User: A tyrosine sits on a loop of this DUF1805 domain-containing protein, beside strands rich in nonpolar side chains. How does a 63-residue minibinder fit that site?

Target: MVLEHKMLKVGSKTVEAICFKIGAKNLIAIRGRRGYVMCGYLDIKTADKFNEAAVIVSGVSTISGMIKGRVFNLSSEAKKLGIYKNQPIRDVLKIIA

Starting binder: MNSELRSLIRFIRRIIELLEEKAKRAAKAKGGSSAEEVRELERIIRALRRALKEVVREMREQS

Folding the sequences together gives this model.
Amino acid sequence: MVLEHKMLKVGSKTVEAICFKIGAKNLIAIRGRRGYVMCGYLDIKTADKFNEAAVIVSGVSTISGMIKGRVFNLSSEAKKLGIYKNQPIRDVLKIIA
Amino acid sequence: MNSELRSLIRFIRRIIELLEEKAKRAAKAKGGSSAEEVRELERIIRALRRALKEVVREMREQS
Repeated sequence: MVLEHKMLKVGSKTVEAICFKIGAKNLIAIRGRRGYVMCGYLDIKTADKFNEAAVIVSGVSTISGMIKGRVFNLSSEAKKLGIYKNQPIRDVLKIIA
Repeated sequence: MNSELRSLIRFIRRIIELLEEKAKRAAKAKGGSSAEEVRELERIIRALRRALKEVVREMREQS
């Protein structure tokens, strides 16, 4: 079930965030105009197949935890946007908004 | 119209597509742990499809 769905302000732009409960774990994702951040359920090969800017954060259970996190892995399209491993997700959100 | 609910519907559908591709890849991999991963991914996809139906229903009730 959807635990949380909200729009987050990033300067004058917004990103869409969702937290979805699946059994004992949460699926968390944040989508912007230029790409998205997702918890560890996504694999990068799938994102690369679709030529999408995708960023993975591991070990998070809330939207707030994801925002406070850092890039664990990323797709080729995300690298082209200037995103890099261990970058703060707050900075990633500014790029993908 | 409720553009927020429409956006959420598109977002959930996209997540399902990504997980379906991951499940296809896991199903082709060999080893005992891949079968458990496929079952978990399929359970997640079913839960997301149920949530998608609920959001579509909510959108219809608001129109």

Reply: Its first helix lies across the strands, while its second meets target F20, I22 and that tyrosine, Y41. All structures and changes in binding here come from computation, not experiment. Each design is compared with the parent, the best design so far.

User: Binder F11 rests against target E16, I18, A29, I30 and R31. What does F11→D do?

Reply: The predicted effect is strongly negative, with no reliable placement of the binder. A short, charged side chain probably cannot cover this largely nonpolar patch.

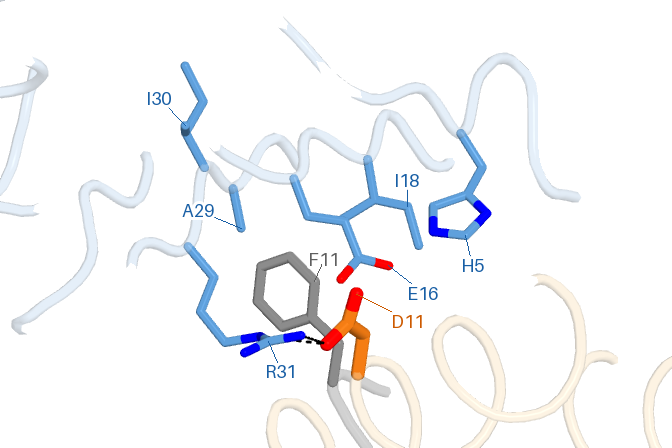
F11→D near target I18, A29 and R31, with the old side chain gray, the new one orange and target residues blue. Throughout, dashed lines are the polar contacts of just the one model drawn; the text follows the consensus of the predictions, so the two can differ.

User: And K22→G? The lysine touches target Y41 and D43 and hydrogen-bonds to the Y41 backbone.

Reply: The calculation favors it, so this becomes the parent. Glycine only grazes target D43 and T46, and binder R25 loses its hydrogen bond to T46. These contacts don't explain the gain.

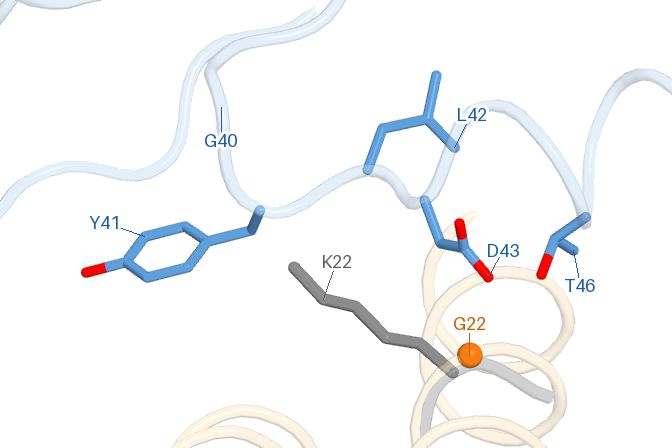
K22→G beside target Y41, D43 and T46.

User: What about E4→S with I15→M? E4 brushes target H5, and I15 leans on target L27.

Reply: By the model, this design is less likely to bind. Serine still brushes H5, while methionine reaches target F20, L27, A29 and M38. It may crowd the strands, though neither swap is isolated.

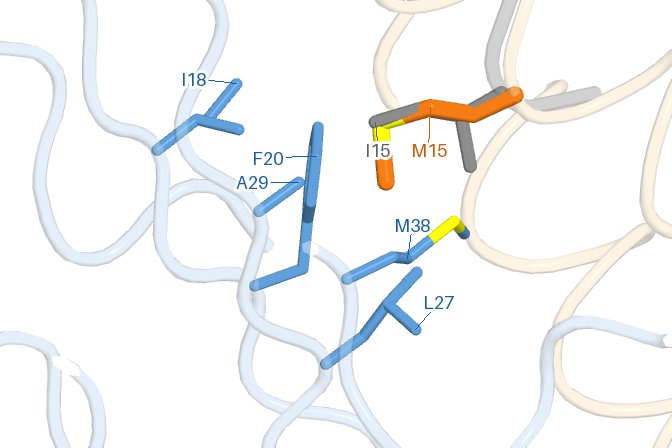
I15→M among target F20, L27, A29 and M38.

User: Suppose F11→D comes with R14→H and A47→V? F11 covers its strand patch, R14 forms a salt bridge with target E52, and A47 touches target I22.

Reply: That is heavily disfavored, and no dependable complex emerges. The aspartate could account for it alone, so little follows about the other swaps.

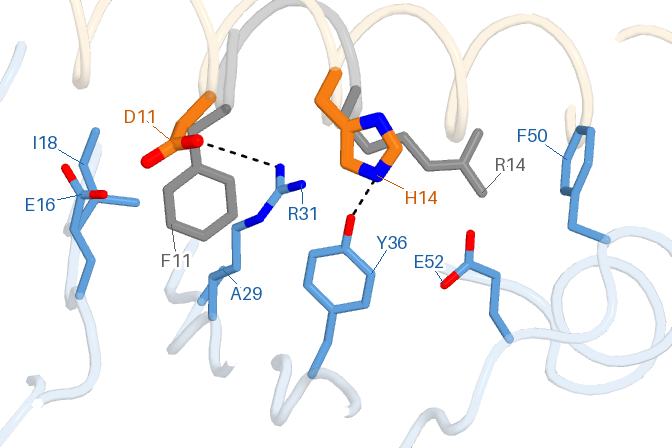
F11→D and R14→H near target I18, Y36 and E52.

User: How about F11→Y, on that same patch, plus E40→Q, where the glutamate skims target Y41?

Reply: Binding is much less likely, by the model, and the binder's position is uncertain. The patch may not accommodate an added hydroxyl, but the glutamine could contribute too.

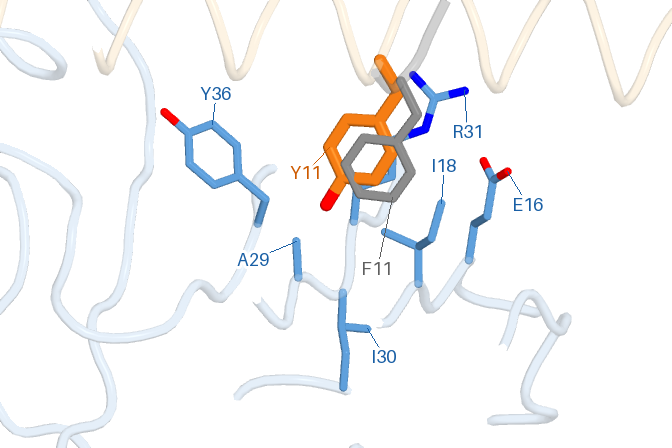
F11→Y beside target I18, A29 and Y36.

User: What if F11→D alone replaces the ring over target I18 and A29 in the current parent?

Reply: Again the predicted effect is large and negative, without a trustworthy pose. The patch seems to need nonpolar cover with binder G22 present as well.

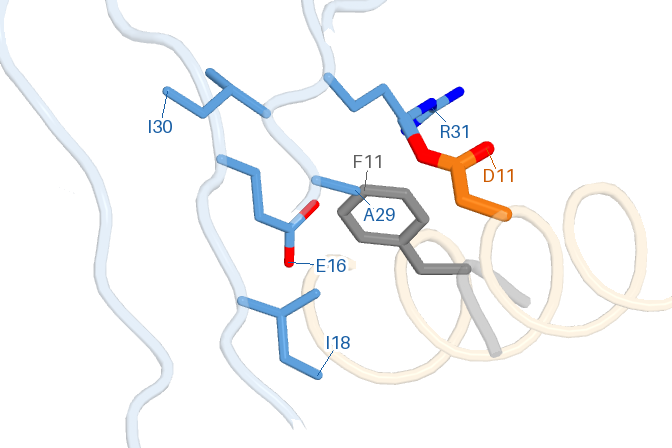
F11→D facing target E16, I18 and A29.

User: And F11→M, replacing the same ring?

Reply: The predicted effect is about neutral, and the parent stays. Methionine keeps target E16, I18, A29 and I30 but loses R31. A flexible nonpolar chain can apparently do most of the ring's work.

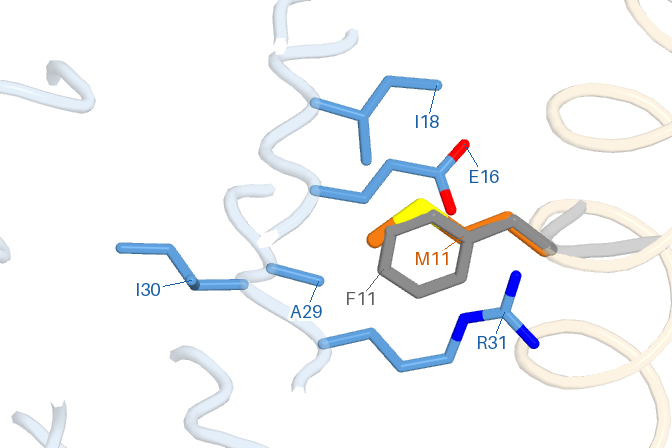
F11→M against target I18, A29 and I30.

User: Binder E21 lies against target T46, K49 and F50, forming a salt bridge with K49. What follows from E21→R?

Reply: The calculation strongly disfavors it. Arginine still touches T46 and F50, but the bridge is gone, and binder F11 loses target I30. Placing a positive charge near the lysine is the likely cost.

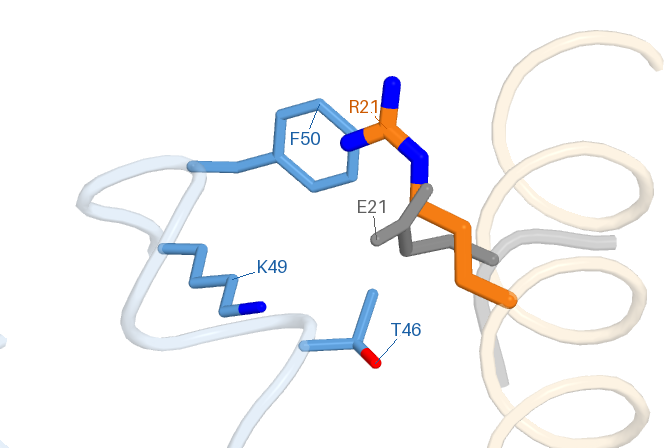
E21→R near target T46, K49 and F50.

User: What if that bridging glutamate is swapped by E21→S, together with I44→F? I44 contacts target I22 and Y41.

Reply: The model makes this design far less likely to bind. Serine keeps only target T46, while phenylalanine adds target L27. Other contacts shift, with binder F11 losing target E16 and I30. The missing bridge plausibly matters, though the bulkier ring may share the blame.

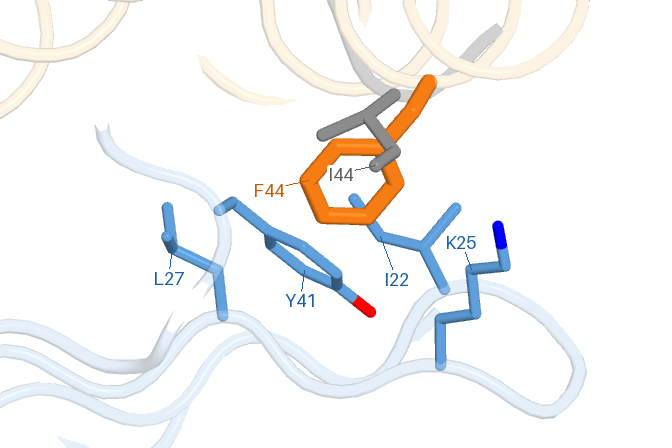
I44→F beside target I22, L27 and Y41.

User: Take E40→S, R43→E and L48→D. E40 and R43 lightly touch the target, at Y41 and at I22 and G23 respectively, while L48 sits on target F20.

Reply: Their predicted effect is sharply negative, leaving no convincing arrangement. I suspect the charge placed against F20, although the swaps also make the second helix more acidic overall.

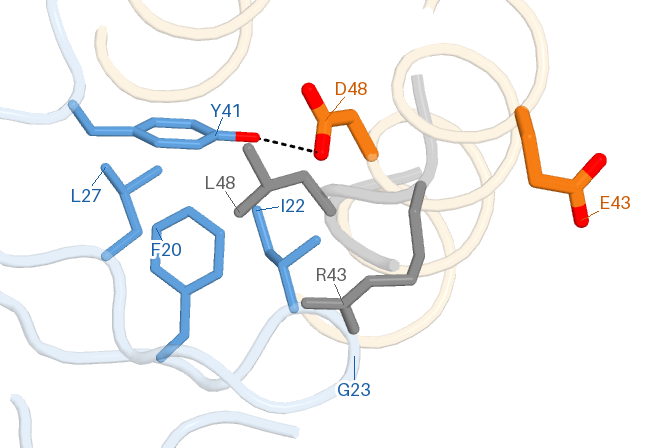
L48→D and R43→E near target F20, I22 and G23.

User: How do F11→M, R25→Q and L41→N fare? F11 covers the strands, R25 pairs with target D43 and touches K45 and T46, and L41 grazes target Y41.

Reply: The calculation disfavors them. Methionine again loses target R31, glutamine trades the salt bridge for hydrogen bonds to T46, and asparagine makes no lasting contact. Since F11→M alone is neutral, the other swaps probably carry the cost.

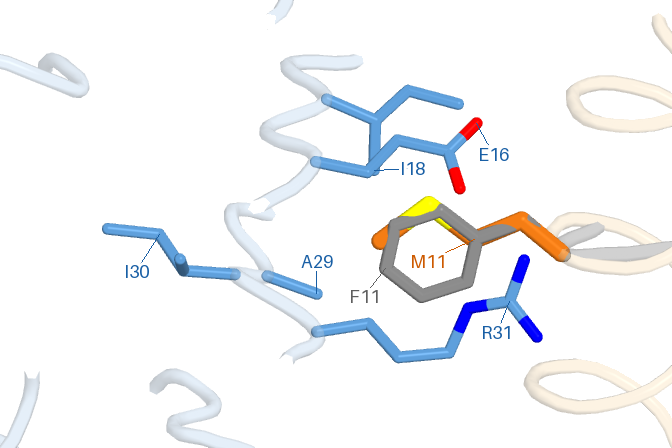
F11→M near target E16, I18 and R31.

User: What about E4→M, R14→H and E40→R? E4 and E40 just brush target H5 and Y41, and R14 bridges to target E52.

Reply: This design is more likely to bind, by the model, and becomes the parent. Methionine settles against target M7, histidine meets target Y36 while hydrogen-bonding to E52, and arginine only skims Y41. The added packing may be responsible, but no single swap can take credit.

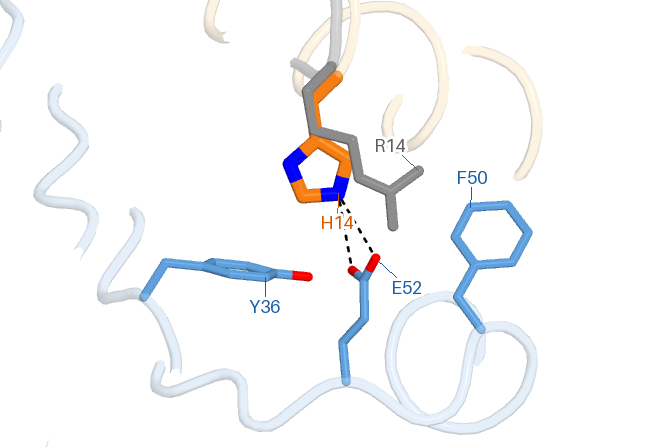
R14→H among target Y36, F50 and E52.

User: Consider R10→D, L19→W and E21→D. R10 sits near the like charge of target R31, L19 contacts target M38 and Y41, and E21 pairs with target K49.

Reply: The predicted effect is strongly negative. Yet binder D10 bridges to R31, and D21 keeps the K49 bridge. Tryptophan meets target L27, Y41 and L42 but not M38, and binder I44 loses Y41. Its bulk, or the shorter acid at 21, may strain the fit.

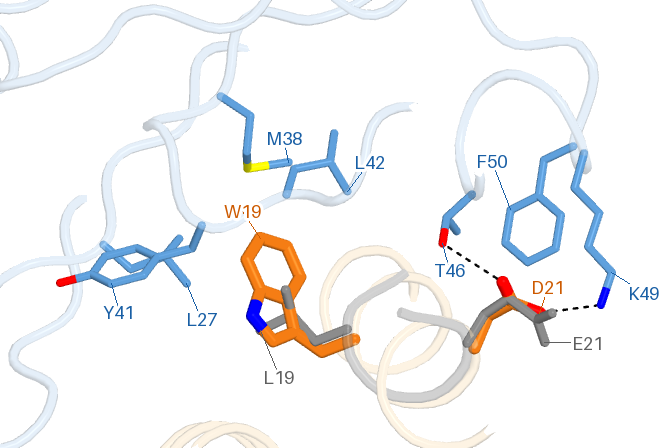
E21→D and L19→W near target M38, Y41 and K49.

User: And R10→S with I12→L? R10 is still close to target R31, and I12 touches target F20.

Reply: The calculation favors the pair, and both swaps enter the parent. Serine hydrogen-bonds to R31, while leucine grazes target L3 and I18. Binder L8 shifts from target I18 to L3, and binder F11 and I15 gain target A17 and I18 respectively. Relieved repulsion, repacking or both could explain it.

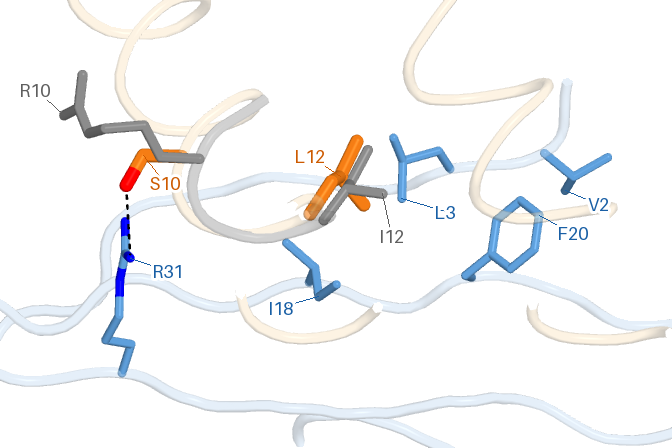
I12→L and R10→S near target L3, I18 and R31.

User: What do F11→I and L19→M do? F11 now spans target E16 through I18 and A29 through R31, and L19 rests on target M38 and Y41.

Reply: Binding becomes less likely, by the model. Isoleucine keeps only E16, I18 and R31, and methionine only Y41. The short, branched chain probably covers the patch poorly, though losing M38 may also count.

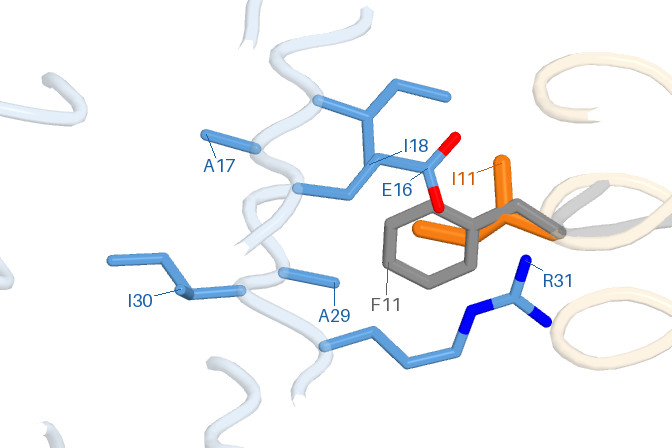
F11→I against target E16, I18 and R31.

User: How about R25→A, A47→E and L48→F? R25 pairs with target D43 and touches K45, while A47 and L48 lie on target F20.

Reply: Together their predicted effect is negative. Alanine gives up the salt bridge, glutamate stays on F20, and phenylalanine adds target I22 and L27. Binder L19 also loses target M38 and Y41. The losses may outweigh the new packing.

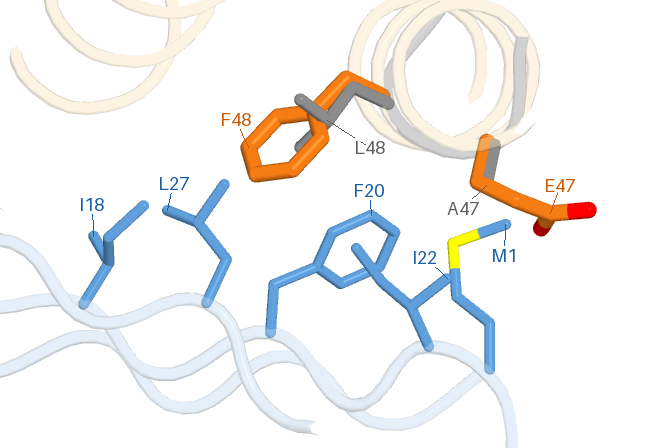
L48→F and A47→E beside target F20, I22 and L27.

User: Which design comes out best overall?

Reply: The one carrying E4→M, R10→S, I12→L, R14→H, K22→G and E40→R. The calculation strongly favors it over the start, and its interface is confidently predicted.

Final binder: MNSMLRSLISFLRHIIELLEEGAKRAAKAKGGSSAEEVRRLERIIRALRRALKEVVREMREQS

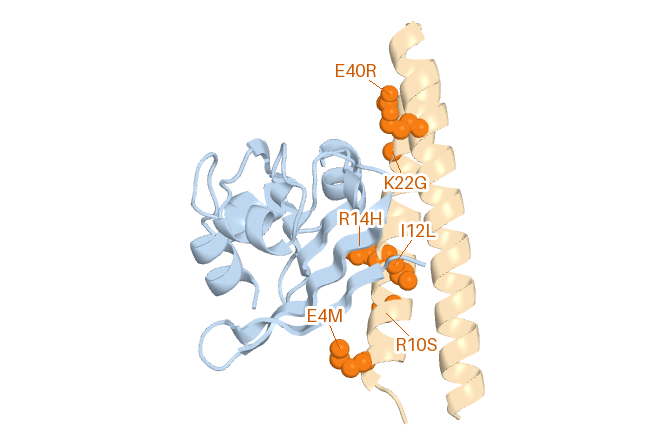
The final complex, with the target pale blue, the binder pale orange and side chains that differ from the start as orange spheres.

User: So what does this target want from a binder?

Reply: The predictions favor a nonpolar core with matched polar edges. Binder position 11 suits phenylalanine or methionine over target I18 and A29. Around it, the best design keeps medium-sized nonpolar residues: I15, L18 and L19 on the first helix, and I44 and L48 on the second, facing target I22 and F20.

At the edges, the model favors keeping binder E21 opposite target K49 and, less certainly, R25 opposite target D43, with glycine at 22. Binder M4, S10 and H14 meet target M7, R31 and Y36, though each is favored only in combination with other swaps.

The clearest things to avoid are aspartate at 11 and arginine at 21. Combined swaps also argue against tyrosine or isoleucine at 11, an acid at 48, and larger side chains at 15, 19, 44 or 48, even when they add contacts.